Mutating a minibinder against archaeal ribonuclease P protein component 2

The starting design is an 80-residue minibinder that lays two helices against its target, ribonuclease P protein component 2 from Archaea. Every structure and binding effect described here comes from computation, not measurement.

Target sequence: MILPSSRHKKRYIYFEVISDEKVFKDEVKKGIYDTALRFLGEDGFSKAGIQIVNDNIIRVDSQYKDTMIAVLSLVRRIGEKQIVINTLKTSGSIKKLAKNEVLKKDGKRFSQ

Starting design: QQKKRSEKFLKMVKEHVLERRKIMTRVLRREMKEEAKKAKKKKKKKKKKKKKIKKKKKKILKTAYKNEGILFKVVKKMLQ

Predicted structure:
Amino acid sequence: MILPSSRHKKRYIYFEVISDEKVFKDEVKKGIYDTALRFLGEDGFSKAGIQIVNDNIIRVDSQYKDTMIAVLSLVRRIGEKQIVINTLKTSGSIKKLAKNEVLKKDGKRFSQ
Amino acid sequence: QQKKRSEKFLKMVKEHVLERRKIMTRVLRREMKEEAKKAKKKKKKKKKKKKKIKKKKKKILKTAYKNEGILFKVVKKMLQ
């Protein structure tokens, strides 16, 4: 009767990028994917269900939430630029993240 | 051999965390100075603006420490 529905749930991770230099959103995306693949391997990478939803939000399978936070913490450099990716909030609902922060911070740490 | 690899990886993660803290502190301190200068130039009440900037920095650092704990938990599980 009761299903283990948590295995199919997604989590959204809201993060910021901290760097001395300007870092473009495409560079951040590449750094995240490269680090995730290196850390998880191909099998773990495919199982994590990683989707970069927008500039500052990542969706993953819920069981990979902590793993993805660790991956983000392990991103060190994009090209020659040192960066820090810091997770600010997680939620099962992207609506909660968008309501509170995304509109206010859109474009503040990235340039286009 | 396995133990040496795990110790090297754990050491590398610890060094990475220290470097991460250095970068965050440097960037956040610079941003706080810039925000304080802007508030002063606009002749807003300085005390209230400084308090808000301090709260923002404290919150960011608190989340950074939480994320470090998560990182070490994940790494230790991988190494077992």

On the binder's first helix, His16 and Arg20 meet the target around Ser73 and the Val84 to Asn86 strand. Ile23, Met24 and Val27 cover target Ile18, Val84 and their neighbors, while Arg26 and Arg30 form salt bridges with target Asp20. On the second helix, Asn67 hydrogen-bonds to target Asn86 and Thr87, and Ile70, Leu71 and Val74 lie along the target helix running from Asp66 to Leu74. Each mutant is compared with the working design, the best one up to that point.

Problem: Is Arg20Lys+Arg26Val+Leu71Asp a gain-of-affinity combination?

Solution: No, predicted affinity falls sharply, and the mutant cannot be placed reliably on the target. Binder Arg20 had hydrogen-bonded to target Ile85 and Asn86, Arg26 had paired with target Asp20, and Leu71 had rested against target Ala70, Ser73 and Leu74. A carboxylate plausibly suits that largely nonpolar patch poorly, but the mutations' effects cannot be separated.

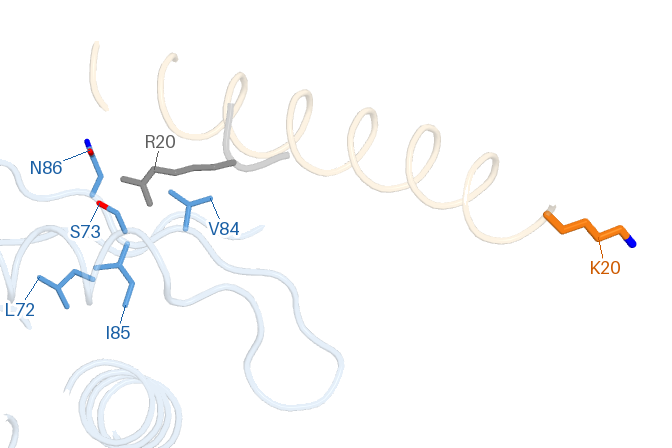
Arg20Lys, laid onto the earlier design's pose, near target Ser73, Val84, Ile85 and Asn86, with the old side chain gray, the new one orange and target residues blue. Only one of the repeated predictions is pictured each time, with dashes for its possible hydrogen bonds; the description keeps to bonds found in a majority of the models.

Problem: What's the likely effect of Arg20His?

Solution: Likely a loss in binding, with no dependable pose in the model. In the working design, Arg20 stretches across target Ser73 and Val84 to bond with the Ile85 backbone and Asn86. Histidine is shorter and mostly uncharged, and probably cannot do the same.

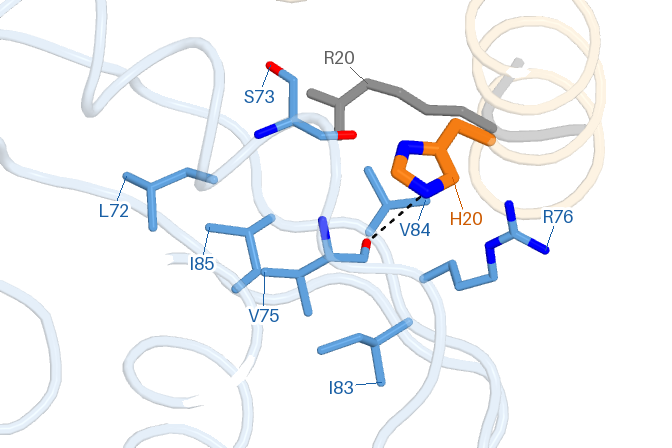
Arg20His among target Ser73, Arg76, Val84 and Ile85.

Problem: Does the Val17His mutant bind the target less well than the working design?

Solution: Yes, it is predicted to bind far less well, and its placement is uncertain. Val17, on the binder's first helix, has no lasting contact with the target, so contacts do not explain this. Perhaps a bulky polar ring disturbs the binder's own fold.

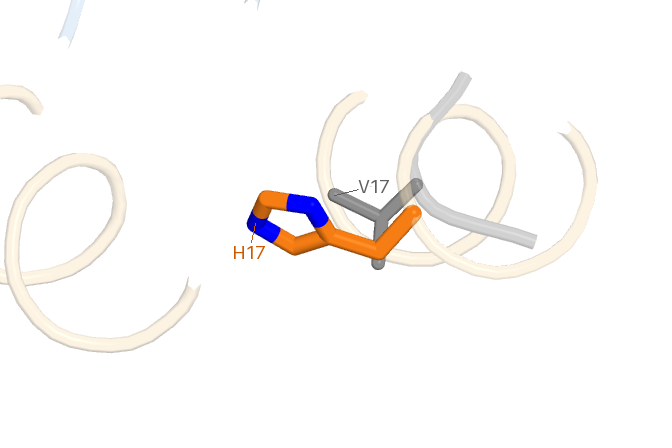
Val17His, with no target residue close enough to draw.

Problem: Could you tell me whether Glu19Lys tends to improve or spoil binding?

Solution: In the prediction, it seems to do neither. Binder position 19 gives up its hydrogen bond to target Gln82 and brings a positive charge near target Arg77. Meanwhile binder Ile60 gains contact with target Glu16 and a backbone hydrogen bond to Asn86, which may compensate. Glu19 stays.

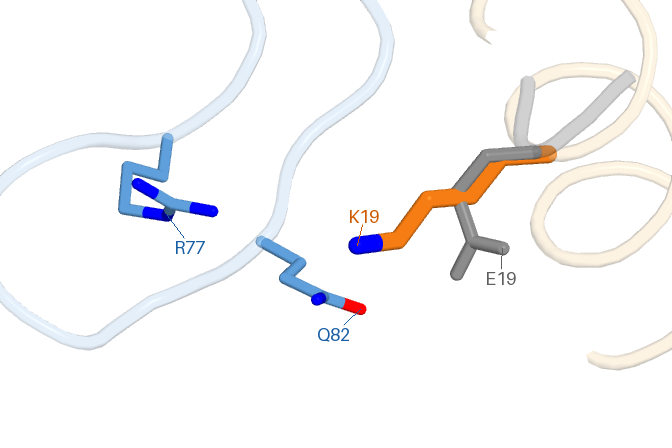
Glu19Lys beside target Arg77 and Gln82.

Problem: Is Glu19Asp+Arg26Phe+Leu71Phe a gain-of-affinity combination?

Solution: No, computed affinity drops steeply and no convincing pose emerges. The mutations shorten the binder's link to target Gln82, remove a partner of target Asp20, and put a rigid ring where leucine met target Ala70, Ser73 and Leu74. Any of these could be responsible.

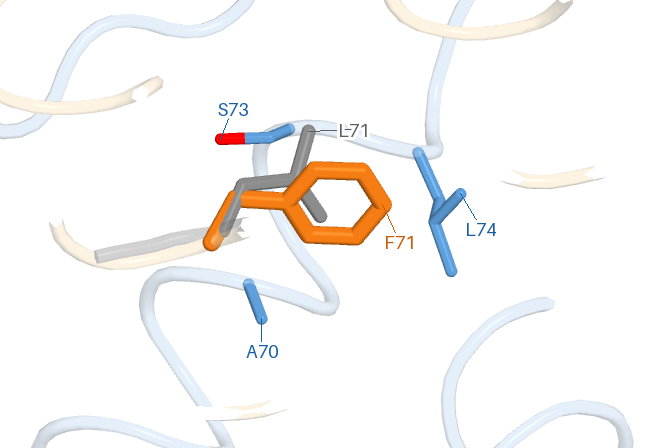
Leu71Phe against target Ala70, Ser73 and Leu74.

Problem: What's the likely effect of Asn67Leu?

Solution: Likely weaker binding, and the model does not settle on a pose. Binder Asn67 touches target Ile69 and hydrogen-bonds to Asn86 and the Thr87 backbone. Leucine is similar in size but its side chain cannot make those bonds, suggesting that the polar amide matters.

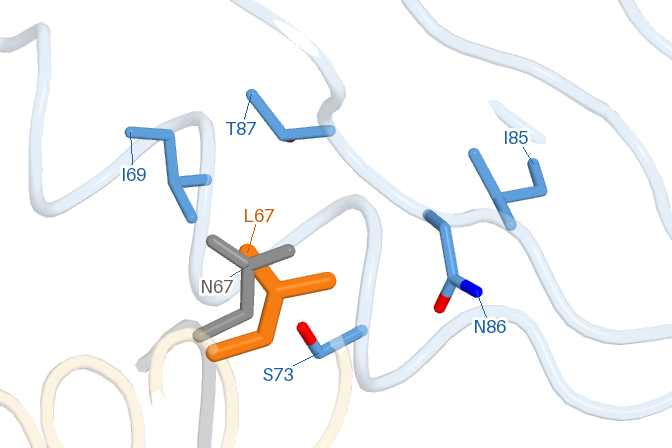
Asn67Leu near target Ile69, Asn86 and Thr87.

Problem: Does Ile23Tyr+Arg30Lys+Lys49Ile bind less well than the working design?

Solution: No, it is predicted to bind far better, and it becomes the working design. Binder Ile23 touched only target Gln82 and Val84. Tyrosine also covers target Ser19, Asp20 and Ile83, and hydrogen-bonds to Ser19, Asp20 and the backbones of Asp20 and Gln82. Binder Lys30 drops the salt bridge to target Asp20, and position 49 stays out of contact. Binder Arg20 trades its bond to target Asn86 for one to the Ser73 backbone. The tyrosine is the most plausible source of the gain, though it is not added alone.

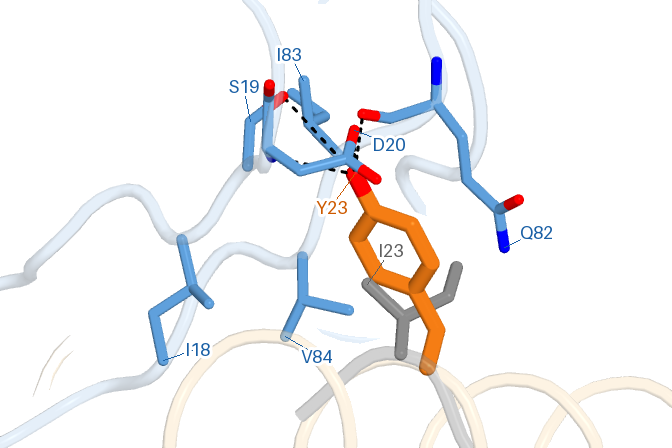
Ile23Tyr among target Ser19, Asp20, Gln82, Ile83 and Val84.

Problem: I would like to know whether Tyr23Phe+Arg26Tyr+Val27Glu tends to improve or spoil binding.

Solution: It is expected to spoil it. On the binder, Phe23 keeps the ring's packing but loses the hydrogen bonds, Tyr26 gives up a marginal contact with target Asp20, and Glu27 sets a negative charge beside that same aspartate. The missing hydroxyl and the charge repulsion are both reasonable suspects.

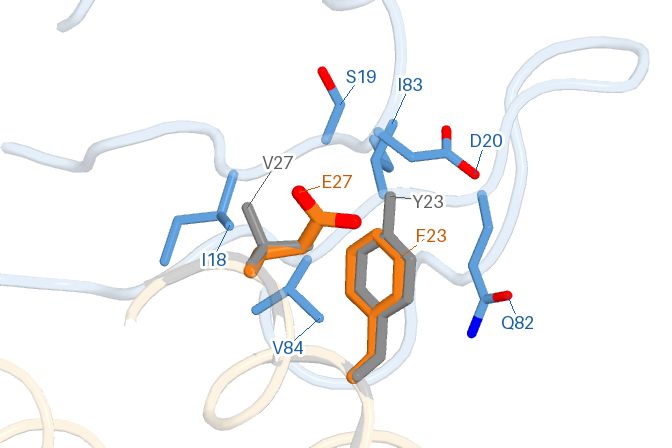
Tyr23Phe and Val27Glu near target Ile18, Ser19, Asp20 and Gln82.

Problem: Is Val27Lys a gain-of-affinity mutation?

Solution: No, it reduces predicted affinity, despite a new salt bridge to target Asp20. Valine nestled against target Ile18, Ser19 and Asp20, whereas lysine keeps that packing only with Ile18. Binder Tyr23 also loses its bond to target Ser19 and its contact with Ile83. A compact nonpolar side chain appears to fit here better than a long charged one.

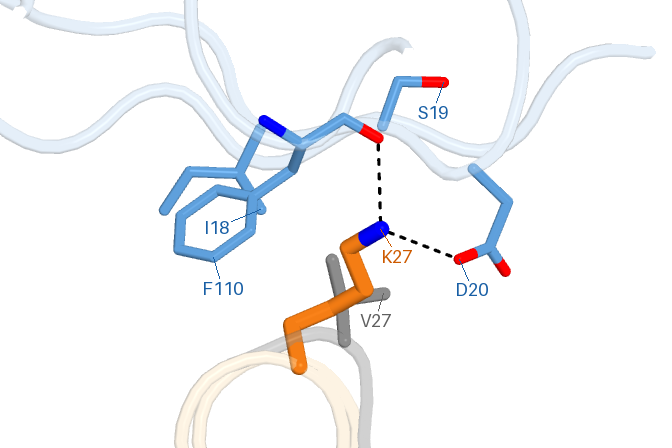
Val27Lys beside target Ile18, Ser19 and Asp20.

Problem: What's the likely effect of Lys55Arg?

Solution: Likely no real change in binding. Neither side chain at this spot on the binder's second helix holds a contact with the target, and the charge is the same. Lys55 stays.

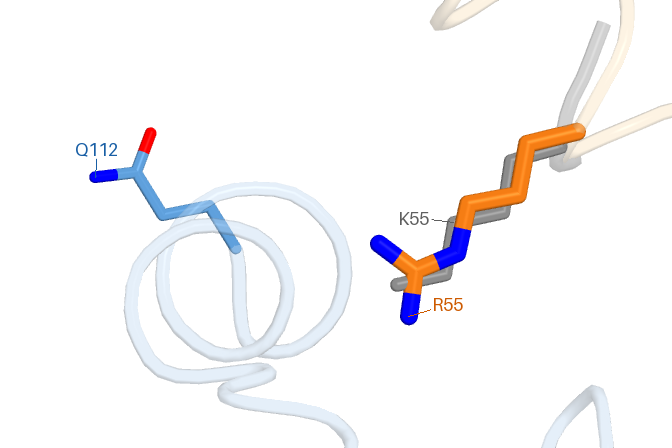
Lys55Arg with target Gln112.

Problem: Does the Glu35Ala mutant bind less well than the working design?

Solution: No, it is modelled to bind better, and it takes over as the working design. Glu35, on the binder's first helix, had no stable target contact, while alanine sits against Phe110 near the target's C terminus. That aromatic ring probably prefers an uncharged neighbor, and alanine also favors a helix.

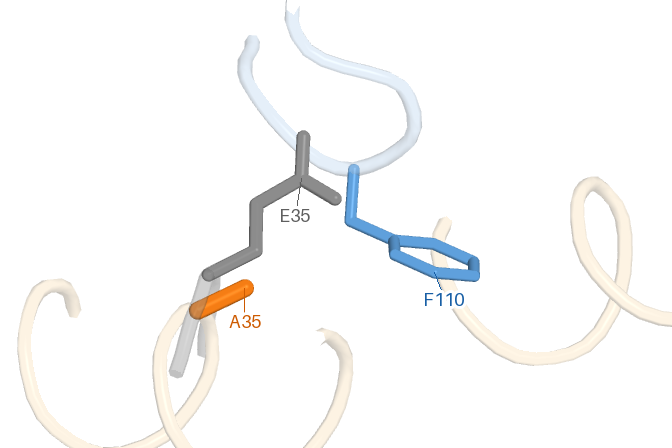
Glu35Ala beside target Phe110.

Problem: Would you say Ala35Tyr tends to improve or spoil binding?

Solution: By the prediction, neither. Tyrosine keeps the contact with target Phe110 and extends to Ser111 and Gln112, with no evident benefit. Shedding the glutamate and meeting Phe110 seem to matter more than size. Ala35 stays.

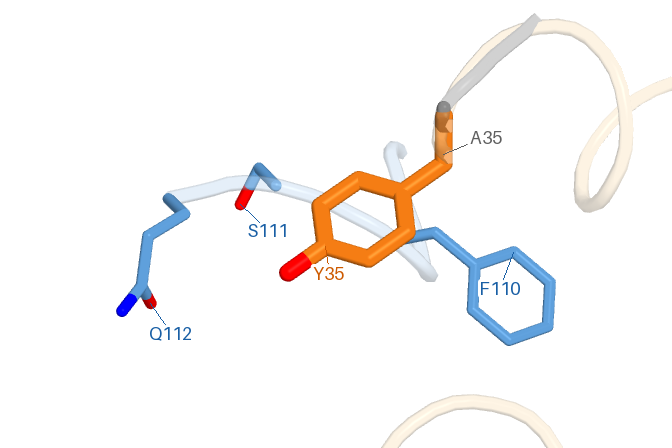
Ala35Tyr with target Phe110, Ser111 and Gln112.

Problem: Is Val17His a gain-of-affinity mutation in the current working design?

Solution: No, predicted affinity again falls sharply, and the pose is again unreliable. Binder Val17 still makes no regular contact with the target, so an indirect effect on the binder's structure remains the likeliest guess.

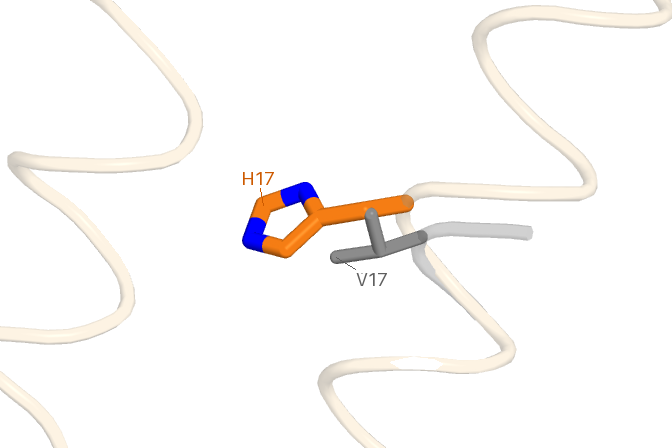
Val17His, with no target residue near enough to appear.

Problem: What's the likely effect of His16Leu+Met32Ala+Lys38Glu?

Solution: Likely a loss in binding. Binder Leu16 still touches target Leu74 and Arg76 but lacks histidine's hydrogen bonds to Arg76 and the Ser73 backbone. Binder positions 32 and 56 lose touch with target Phe110, while Glu38 removes a like-charge approach to target Lys108. The lost hydrogen bonds may be the cost, but this mutant cannot establish that.

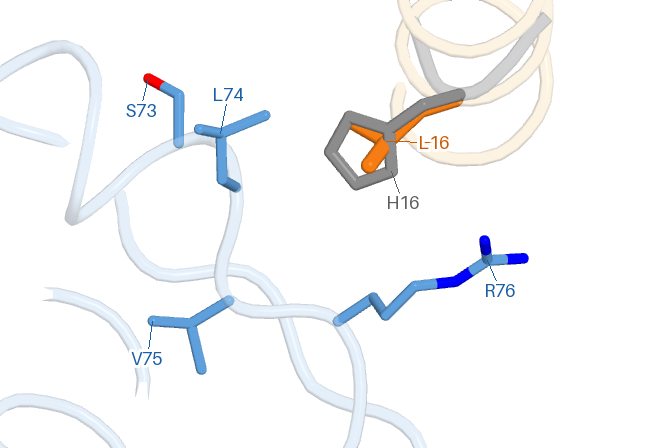
His16Leu near target Ser73, Leu74 and Arg76.

Problem: Does Met32Ala alone bind less well than the working design?

Solution: No, it is predicted to bind about as well. Here alanine still reaches target Phe110, as methionine did, and binder Val75 gains contact with target Phe39. The previous loss therefore probably involves His16Leu or Lys38Glu. Met32 stays.

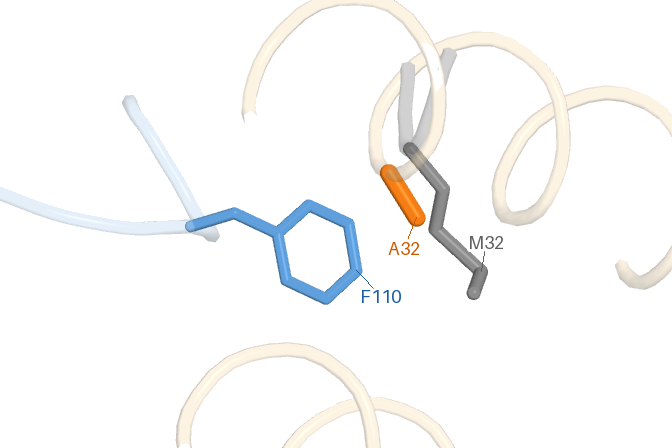
Met32Ala beside target Phe110.

Problem: Please tell me whether Leu71Met tends to improve or spoil binding.

Solution: It seems to do neither in the model. Methionine covers target Ala70, Ser73 and Leu74 just as leucine does, although binder Lys73 loses its salt bridge to target Asp66. A flexible nonpolar side chain of similar size appears to serve. Leu71 stays.

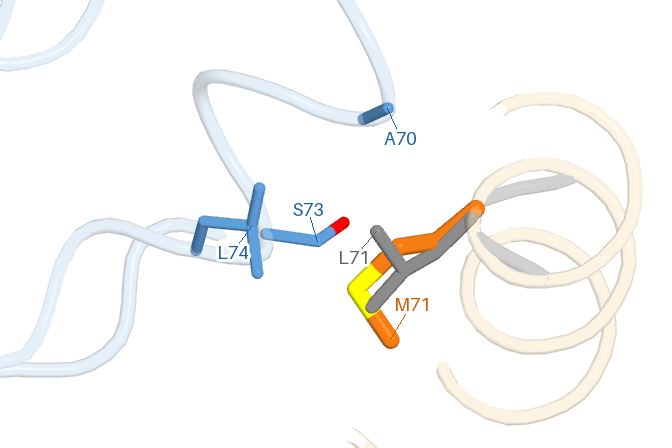
Leu71Met against target Ala70, Ser73 and Leu74.

Problem: Is Met24Ile a gain-of-affinity mutation?

Solution: No, computed affinity is essentially unchanged. Isoleucine keeps contact with target Val84 but not Ile18, which binder Ile60 now touches. Target Asn86 gains a hydrogen bond from binder Arg20 and loses the one from Asn67. These shifts may roughly cancel, and Met24 stays.

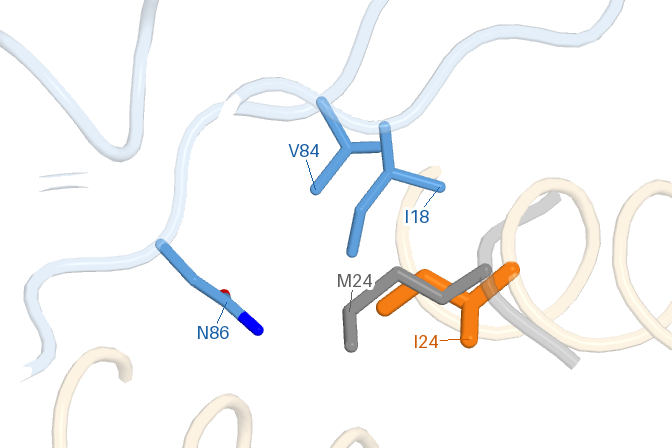
Met24Ile near target Ile18, Val84 and Asn86.

Problem: What's the likely effect of Tyr23His?

Solution: Likely a drop in binding. Histidine still lies against target Gln82, Ile83 and Val84 and bonds to the Ile18 backbone, but it loses tyrosine's hydrogen bonds to Ser19, Asp20 and Gln82. The smaller ring presumably cannot span both target loops as well. Tyr23 stays.

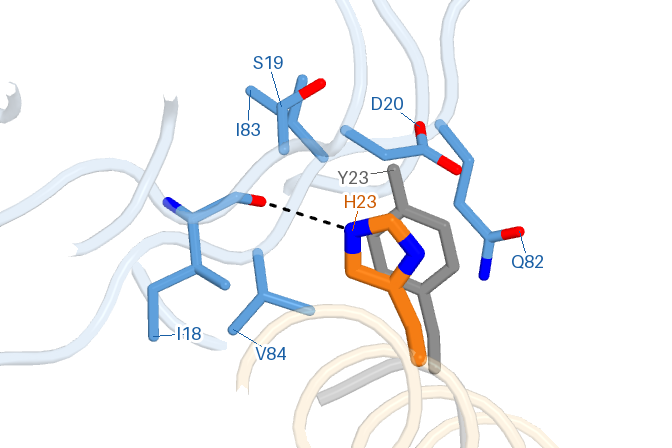
Tyr23His among target Ile18, Ser19, Asp20, Gln82 and Val84.

The best design overall is the starting design with Ile23Tyr+Arg30Lys+Glu35Ala+Lys49Ile. It is predicted to bind far better than the start, with a confidently modelled interface.

Final design: QQKKRSEKFLKMVKEHVLERRKYMTRVLRKEMKEAAKKAKKKKKKKKKIKKKIKKKKKKILKTAYKNEGILFKVVKKMLQ

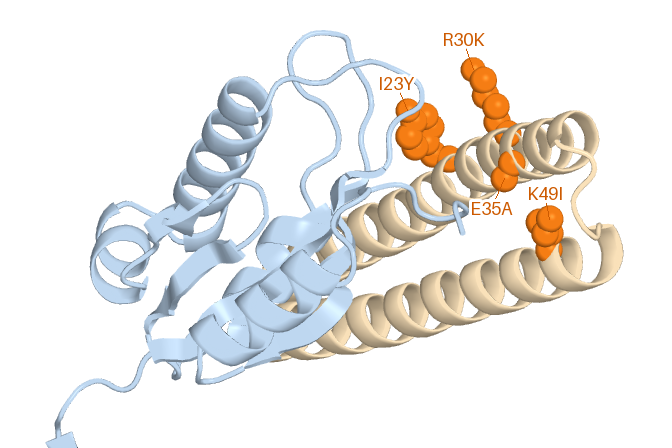
The final complex, with the target pale blue, the binder pale orange and side chains that differ from the start as orange spheres.

For this target, the predictions favor a binder that combines nonpolar packing with well-placed hydrogen bonds. They favor tyrosine at binder position 23, bridging the target's Ser19 and Asp20 loop to Gln82 through Val84, with a compact valine nearby at 27. Binder Arg20 and Asn67 supply bonds to the target's Ile85 to Thr87 strand, and His16 may help similarly at target Ser73 and Arg76. Leucine or methionine suits binder position 71, and methionine or isoleucine suits 24. Binder Ile70, Val74 and Met78 extend the nonpolar face toward target Phe39, though they are untested. Beside target Phe110, an uncharged residue at binder position 35 is favored, and alanine is enough.

The predictions argue against histidine at binder positions 17, 20 or 23, leucine at 67, lysine at 27 and glutamate at 35. Glutamate at 27 and aspartate or phenylalanine at 71 are suspect, but appear only in combinations. An added salt bridge or a larger contact patch does not by itself improve predicted binding.